The target is a haloacid dehalogenase from Bacillota, possibly a single domain of the full protein.

Target sequence: MRLQSAIFTLGDTLFTPDGAAREGLDKALSLFKMEGVWLGAVTAFSAEDAQKALEKAGLHSYFRFVLTESVALCKADSGTMFERAMKRLHSQKDDTIVFSGSLAAIQNAKDAGFRTVAVQGSAGAADWSTMQQLATQSLAQYSELLADSV

The binder is a helical miniprotein of 64 residues.

Starting sequence: MSDEEIKRLQRLALEKYPPEFAKFVEEKRKEPEYAGKSLEELFELFIDEVPDLMEEFAREYEAQ

Folding the sequences together gives this model.
């Protein structure tokens, strides 16, 4: 199965606690870009804060857009947000996957019909266990995505 | 943002672009799959189809 697009929430989905890109993420996003997969970010952060965070981590150029709540007029972890991001990526739900370290985002994306990747981060053990049960796939680290390409 | 703040922004956006939304509704209702859609449903589609206007709205809202 081949992806057209991937949508990422910000926060611990992408960043270490000190604001750097998570290990393996730069290579994973580079691989997606090389494969022609279109990338979007969604966030509850302000546009300014989101841009600063992505630039600090060296990731901003990978994303075609960063969609905020004030632009999308919906909550950042809602199914509506993911649908709006998908439409900006000119994609369909069967060709789109949502990455998040948030239980609410994984639940809402699944309920809206998206395939999902649960990313291990700051979620507590119970929430992480629930995310693993709900999601299409789960990752402890982004290098797991790269194993198939070697 | 809170749910209440999001609802307020939706109302403000709807009120800011009446001519653009009216044109959008007129054109969409010519398409069979959208002819029966409510104005609320069509506004949801409008948000998706005019990203430049929504970006402009958000910049102006945040500047206040």
């Amino acid at each position: 199965m081949r992806l057209q697009s991937a949508i990422f929430t910000l926060g611990d989905t992408l960043f270490t606690p000190d604001g750097a890109a998570r290990e393996g993420l730069d290579k994973a996003l580079s691989l997606f870009k090389m494969e022609g997969v279109w990338l979007g970010a969604v966030t509850a952060f302000s546009a300014e804060d989101a841009q600063k965070a992505l630039e600090k981590a060296g990731l901003h150029s990978y994303f075609r857009f960063v969609l905020t709540e004030s632009v999308a007029l919906c909550k950042a972890d809602s199914g509506t947000m993911f649908e709006r991001a998908m439409k900006r990526l000119h994609s369909q739900k069967d060709d789109t996957i949502v990455f998040s370290g948030s239980l609410a985002a994984i639940q809402n994306a699944k309920d809206a019909g998206f395939r999902t990747v649960a990313v291990q981060g700051s979620a507590g053990a119970a929430d992480w266990s629930t995310m693993q049960q709900l999601a299409t796939q789960s990752l402890a680290q982004y290098s797991e995505l790269l194993a198939d390409s070697v | 943002m809170s749910d209440e703040e999001i609802k307020r922004l939706q109302r403000l956006a709807l009120e800011k672009y009446p001519p653009e939304f009216a044109k959008f509704v007129e054109e969409k209702r010519k398409e069979p799959e959208y002819a029966g859609k409510s104005l609320e449903e069509l506004f949801e589609l409008f948000i998706d189809e005019v990203p430049d206007l929504m970006e402009e709205f958000a910049r102006e809202y945040e500047a206040q």

The site centers on the target's Glu69 to Lys75, which run from a helix into a loop, and on the helical Arg84, Lys87 and Arg88. Every structure and change in binding described here is predicted, not measured. Each round alters the working design, the best so far, and is judged against it.

## Round 1

How does M54W change predicted affinity?

Prediction: It falls sharply. The binder's Met54, in helix 4, rests against the target's Val71. With tryptophan, the binder cannot be placed reliably, perhaps because a rigid ring system will not fit where a flexible chain does.

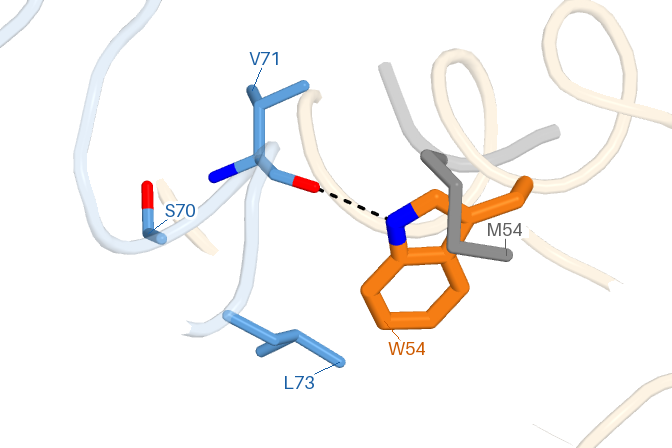
M54W near the target's Ser70, Val71 and Leu73, with the old side chain gray, the new one orange and target residues blue. Dashes in these pictures mark polar contacts in a single prediction; a bond that most other predictions lack is treated as absent in the text.

## Round 2

What does E55R do to the modelled strength of the complex?

Prediction: It weakens it. The binder's Glu55, in helix 4, touches the target's Val71 and forms a salt bridge with Arg88. Arginine keeps the Val71 contact but cannot pair with another positive charge, which probably explains the decline. The binder's Met1 also loses touch with the target's Ser70.

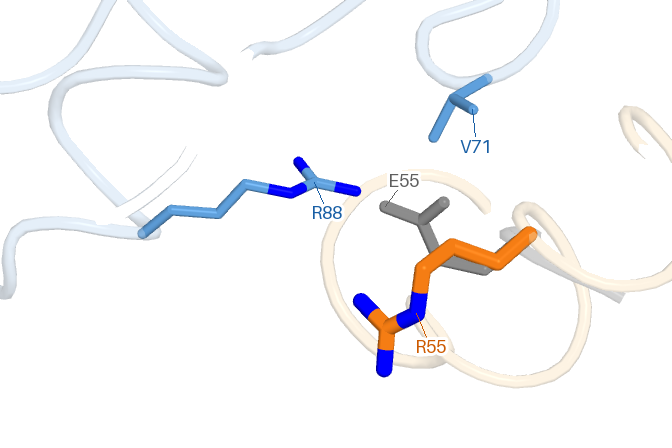
E55R beside the target's Val71 and Arg88.

## Round 3

Which way does computed affinity move with D48A?

Prediction: Steeply downward. The binder's Asp48, in helix 3, forms salt bridges with the target's Arg84 and Lys87. Alanine offers them no charge, and the binding mode becomes uncertain, suggesting that this acid is an anchor.

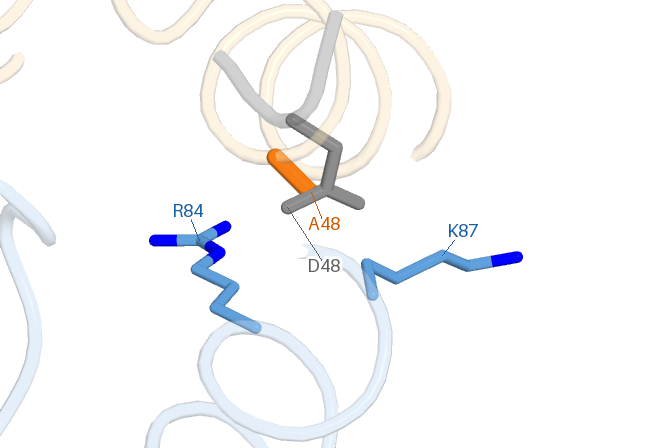
D48A beside the target's Arg84 and Lys87.

## Round 4

Would P51E give a stronger or weaker binder in the model?

Prediction: Much weaker. The binder's Pro51, in helix 4, only grazes the target's Arg88, whereas glutamate lies against it and gains a salt bridge. The contacts do not explain the loss; proline's rigidity may help shape the start of this helix.

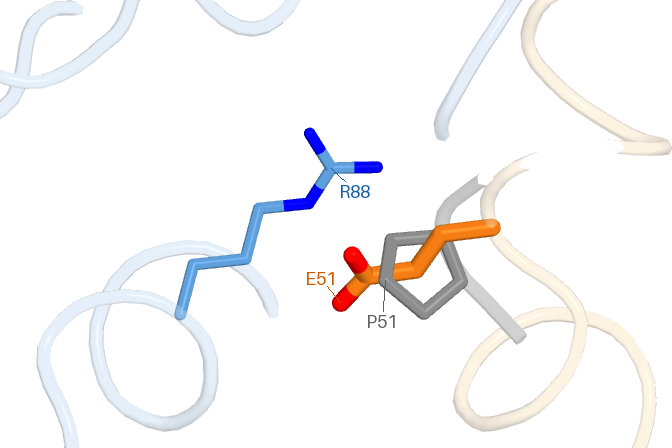
P51E beside the target's Arg88.

## Round 5

If we introduce I6F, L9D, A13L and E62D, should we expect improvement?

Prediction: No, expect a large decline. In the binder's helix 1, Ile6 meets the target's Leu73, Cys74 and Lys75, Leu9 meets Ser70 and Leu73, and Ala13 brushes Leu73. In helix 4, Glu62 hydrogen-bonds to the target's Ser70. The variant has no dependable placement. Added bulk, a charge beside Leu73 or a shorter acid could each be responsible.

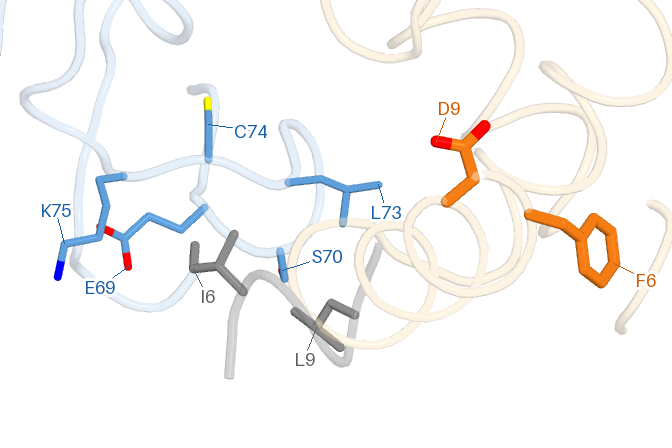
I6F and L9D, laid onto the earlier design's pose, near the target's Glu69, Ser70, Leu73, Cys74 and Lys75.

## Round 6

How does predicted affinity respond to Q10L?

Prediction: It falls. The binder's Gln10, in helix 1, touches the target's Leu73 and hydrogen-bonds to its backbone. Leucine keeps the contact but lacks a polar group for the bond, the likely cost. The binder's Phe57 also loses contact with Leu73.

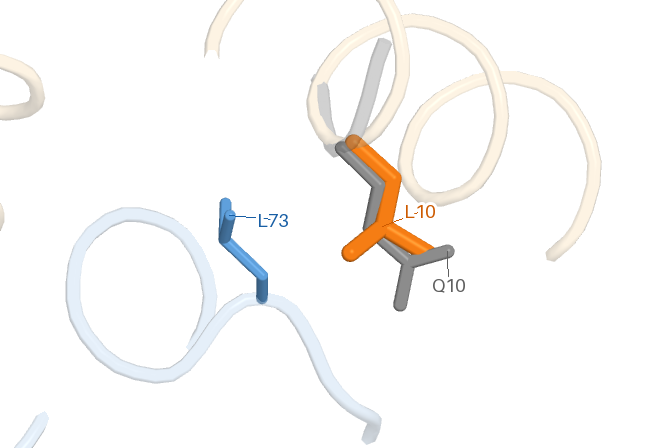
Q10L beside the target's Leu73.

## Round 7

What does E62L do to the complex's computed strength?

Prediction: It weakens it greatly. Leucine cannot make the hydrogen bond that the binder's Glu62 forms with the target's Ser70, and the model no longer settles on a clear arrangement.

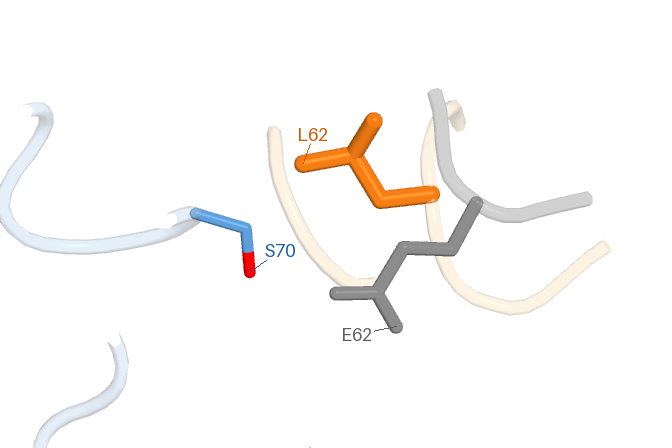
E62L beside the target's Ser70.

## Round 8

Which direction does modelled affinity take with E62I?

Prediction: Far downward. Isoleucine likewise offers nothing to the hydroxyl of the target's Ser70, and the docking is again uncertain. Both results suggest that binder position 62 needs a hydrogen-bonding partner.

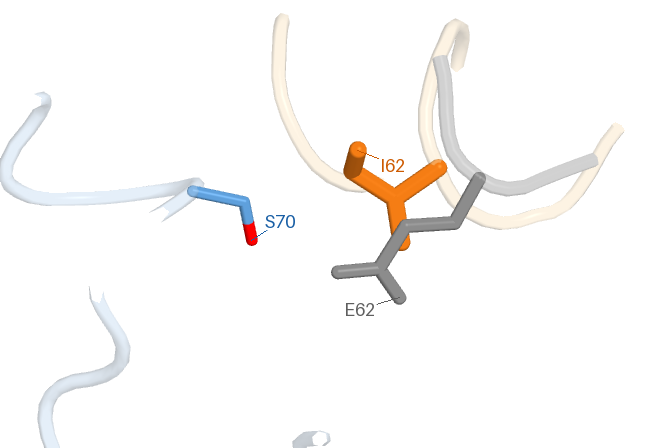
E62I beside the target's Ser70.

## Round 9

With Q10R, is the predicted binder stronger or weaker?

Prediction: Stronger. Like glutamine, the binder's Arg10 touches the target's Leu73 and hydrogen-bonds to its backbone, consistent with this position needing a donor. It also brings positive charge near the target's Arg84, normally a liability, so the contacts leave the gain unexplained. Q10R joins the working design.

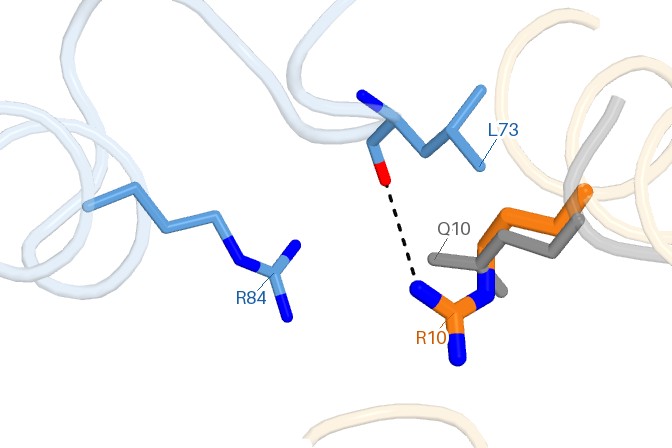
Q10R beside the target's Leu73 and Arg84.

## Round 10

Should we expect D3E and E26K together to improve binding?

Prediction: No, expect no meaningful change. In the binder's helix 1, Asp3 skims the target's Lys75, and the longer glutamate makes fuller contact without a salt bridge. Binder position 26, in helix 2, has no lasting target contact either way. Neither mutation is kept.

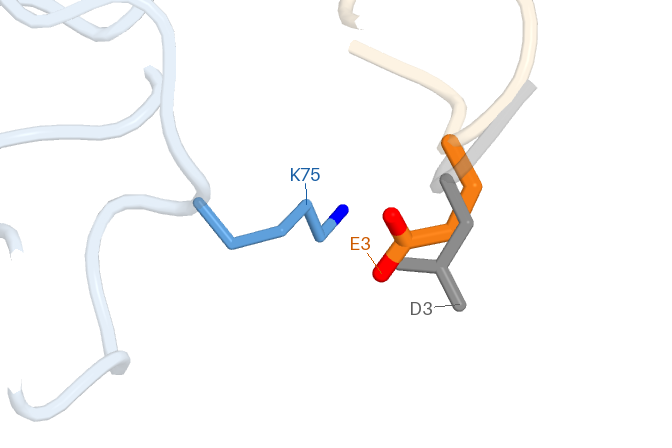
D3E beside the target's Lys75.

## Round 11

What change in predicted affinity follows M1I?

Prediction: It falls. At the binder's N-terminus, both residues make backbone hydrogen bonds with the target's Glu69 and Lys75 and rest against Glu69 and Ser70. Elsewhere, Ser70 loses the binder's Leu9 and gains its Tyr61. The branched side chain may shift the fit, but the contacts give no clear cause.

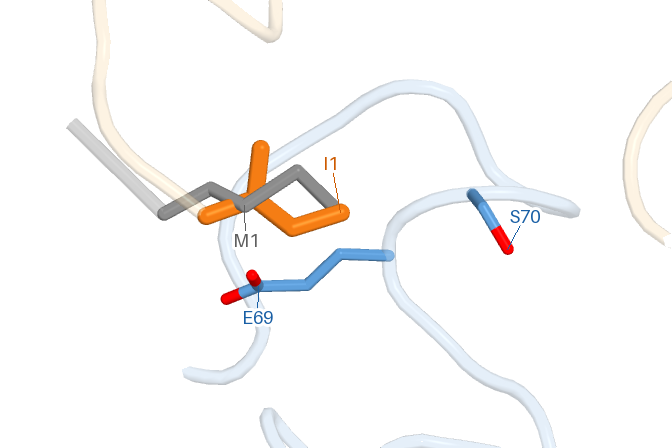
M1I beside the target's Glu69 and Ser70.

## Round 12

What do I6F, R10K, E55L and Y61Q do to the modelled complex?

Prediction: They weaken it severely. Beforehand, the binder's Ile6 meets the target's Cys74 and Lys75, Arg10 bonds to the Leu73 backbone, Glu55 pairs with Arg88, and Tyr61, in helix 4, brushes Ser70. Afterward, no trustworthy arrangement emerges. Leucine cannot keep the salt bridge, but no single mutation can be blamed.

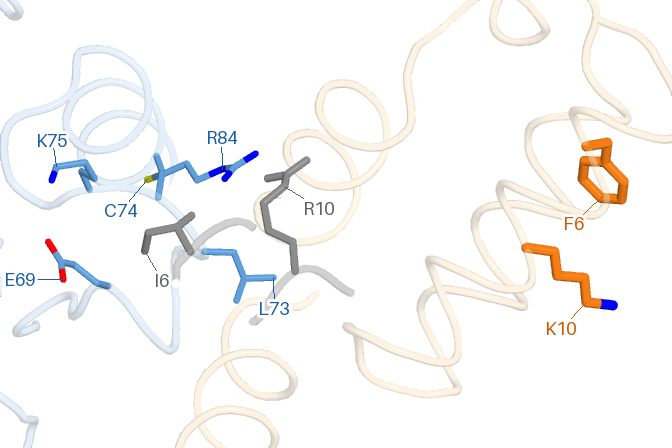
I6F and R10K, laid onto the earlier design's pose, near the target's Glu69, Leu73, Cys74, Lys75 and Arg84.

## Round 13

Where does computed affinity go with M54F?

Prediction: Sharply downward. The binder's Met54 now only lightly touches the target's Val71 and Leu73, yet phenylalanine leaves the placement in doubt. Together with tryptophan's result, this suggests little room for an aromatic ring.

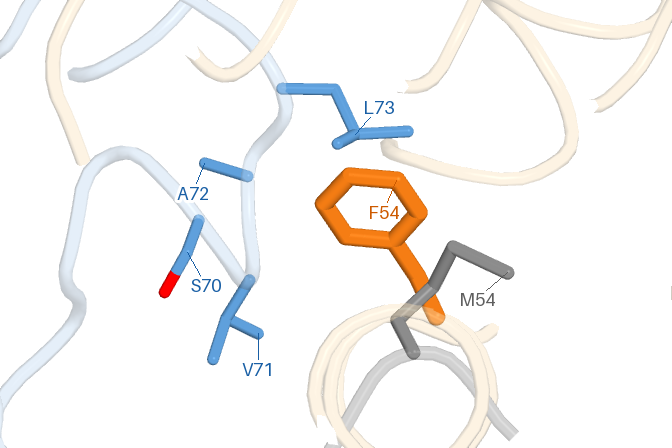
M54F, laid onto the earlier design's pose, near the target's Ser70, Val71, Ala72 and Leu73.

## Round 14

Would E31R with V50H make a stronger or weaker binder in the model?

Prediction: Stronger. Both positions lie in binder loops and have no consistent target contact before or after. The effect may be indirect, through the binder's fold or charge, and cannot be assigned to either mutation. Both enter the working design.

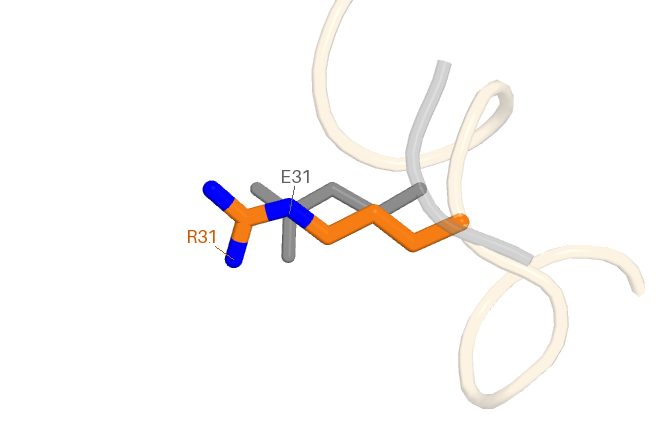
E31R, with no target residue close enough to be drawn.

## Round 15

If we introduce S2N and E44L, is improvement expected?

Prediction: No, expect a steep decline. The binder's Ser2, in the N-terminal loop, grazes the target's Lys75. Its Glu44, in helix 3, holds the target's Arg84 through a salt bridge and a backbone hydrogen bond. The variant cannot be docked with confidence. Losing the acid is a plausible cause, though S2N may contribute.

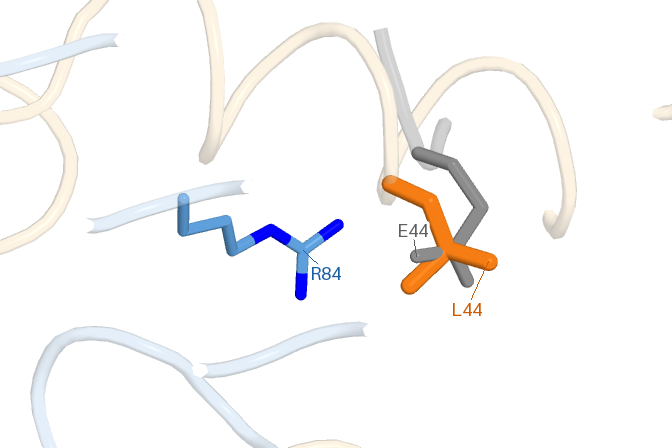
E44L, laid onto the earlier design's pose, near the target's Arg84.

## Round 16

How do I47S and F57I affect predicted affinity?

Prediction: It plunges. The binder's Ile47, in helix 3, lies against the target's Leu73 and Arg84, and its Phe57, in helix 4, also meets Leu73. With both side chains shrunk, the binding mode is unclear. The pair probably strips hydrophobic cover from Leu73, but their shares are unknown.

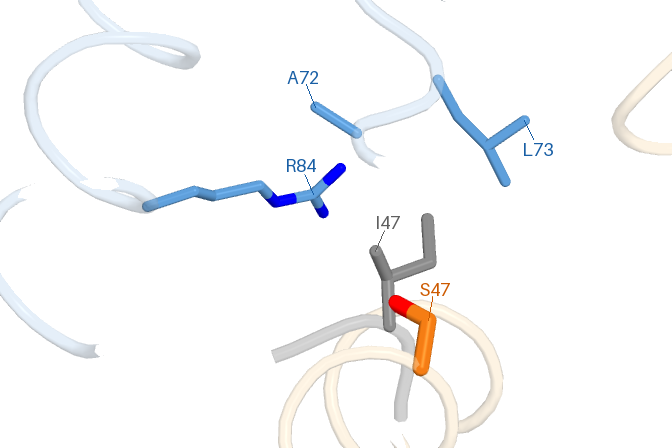
I47S near the target's Ala72, Leu73 and Arg84.

## Round 17

What do D3E, L14K, A22R and E26K do to the complex's computed strength?

Prediction: They strengthen it. Binder position 3 loses its faint touch on the target's Lys75, while positions 14, in helix 1, and 22 and 26, in helix 2, have no persistent target contact before or after. The contacts do not explain the gain. D3E and E26K changed little in round 10, but on a different background, so credit stays with the group. All four are kept.

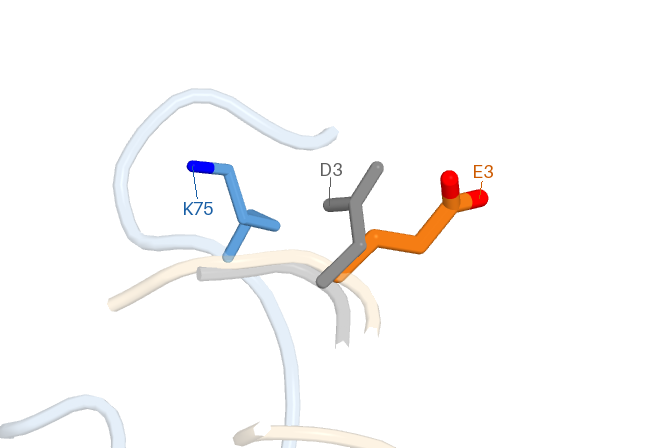
D3E near the target's Lys75.

## What the target wants

The best design carries D3E, Q10R, L14K, A22R, E26K, E31R and V50H. It is predicted to bind far better than the start, with a confidently modelled interface.

Final sequence: MSEEEIKRLRRLAKEKYPPEFRKFVKEKRKRPEYAGKSLEELFELFIDEHPDLMEEFAREYEAQ

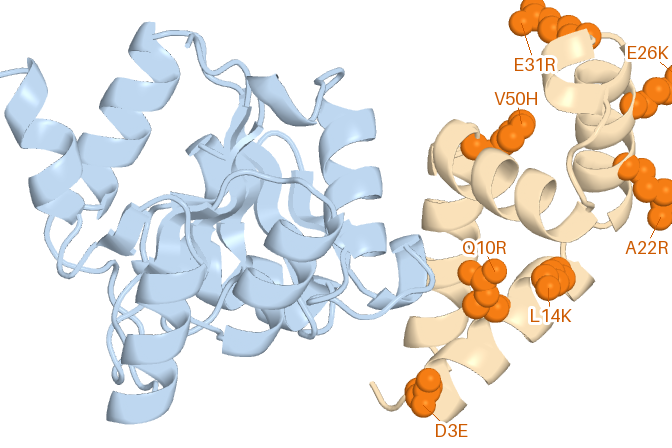
The final complex, with the target pale blue, the binder pale orange and side chains that differ from the start as orange spheres.

The predictions favor acids facing the target's basic helix: the binder's Asp48 for Arg84 and Lys87, Glu55 for Arg88, and probably Glu44 for Arg84. They favor hydrophobic cover for the target's Val71, from the binder's Met54 and Ala58, and for Leu73, from Phe43, Ile47 and Phe57. The binder's Ile6 and Leu9 extend the packing to the target's Cys74, Lys75 and Ser70, though neither was changed alone.

They also favor a donor at binder position 10, arginine over glutamine, for the target's Leu73 backbone, and glutamate at 62 for the target's Ser70. The binder's Met1 and Pro51 are best retained, and changes away from the interface can help.

In the binder, the predictions argue against aromatic rings at 54, nonpolar residues at 10 or 62, removing the charge at 48 and reversing it at 55. A new salt bridge, as at 51, does not by itself make a better predicted binder.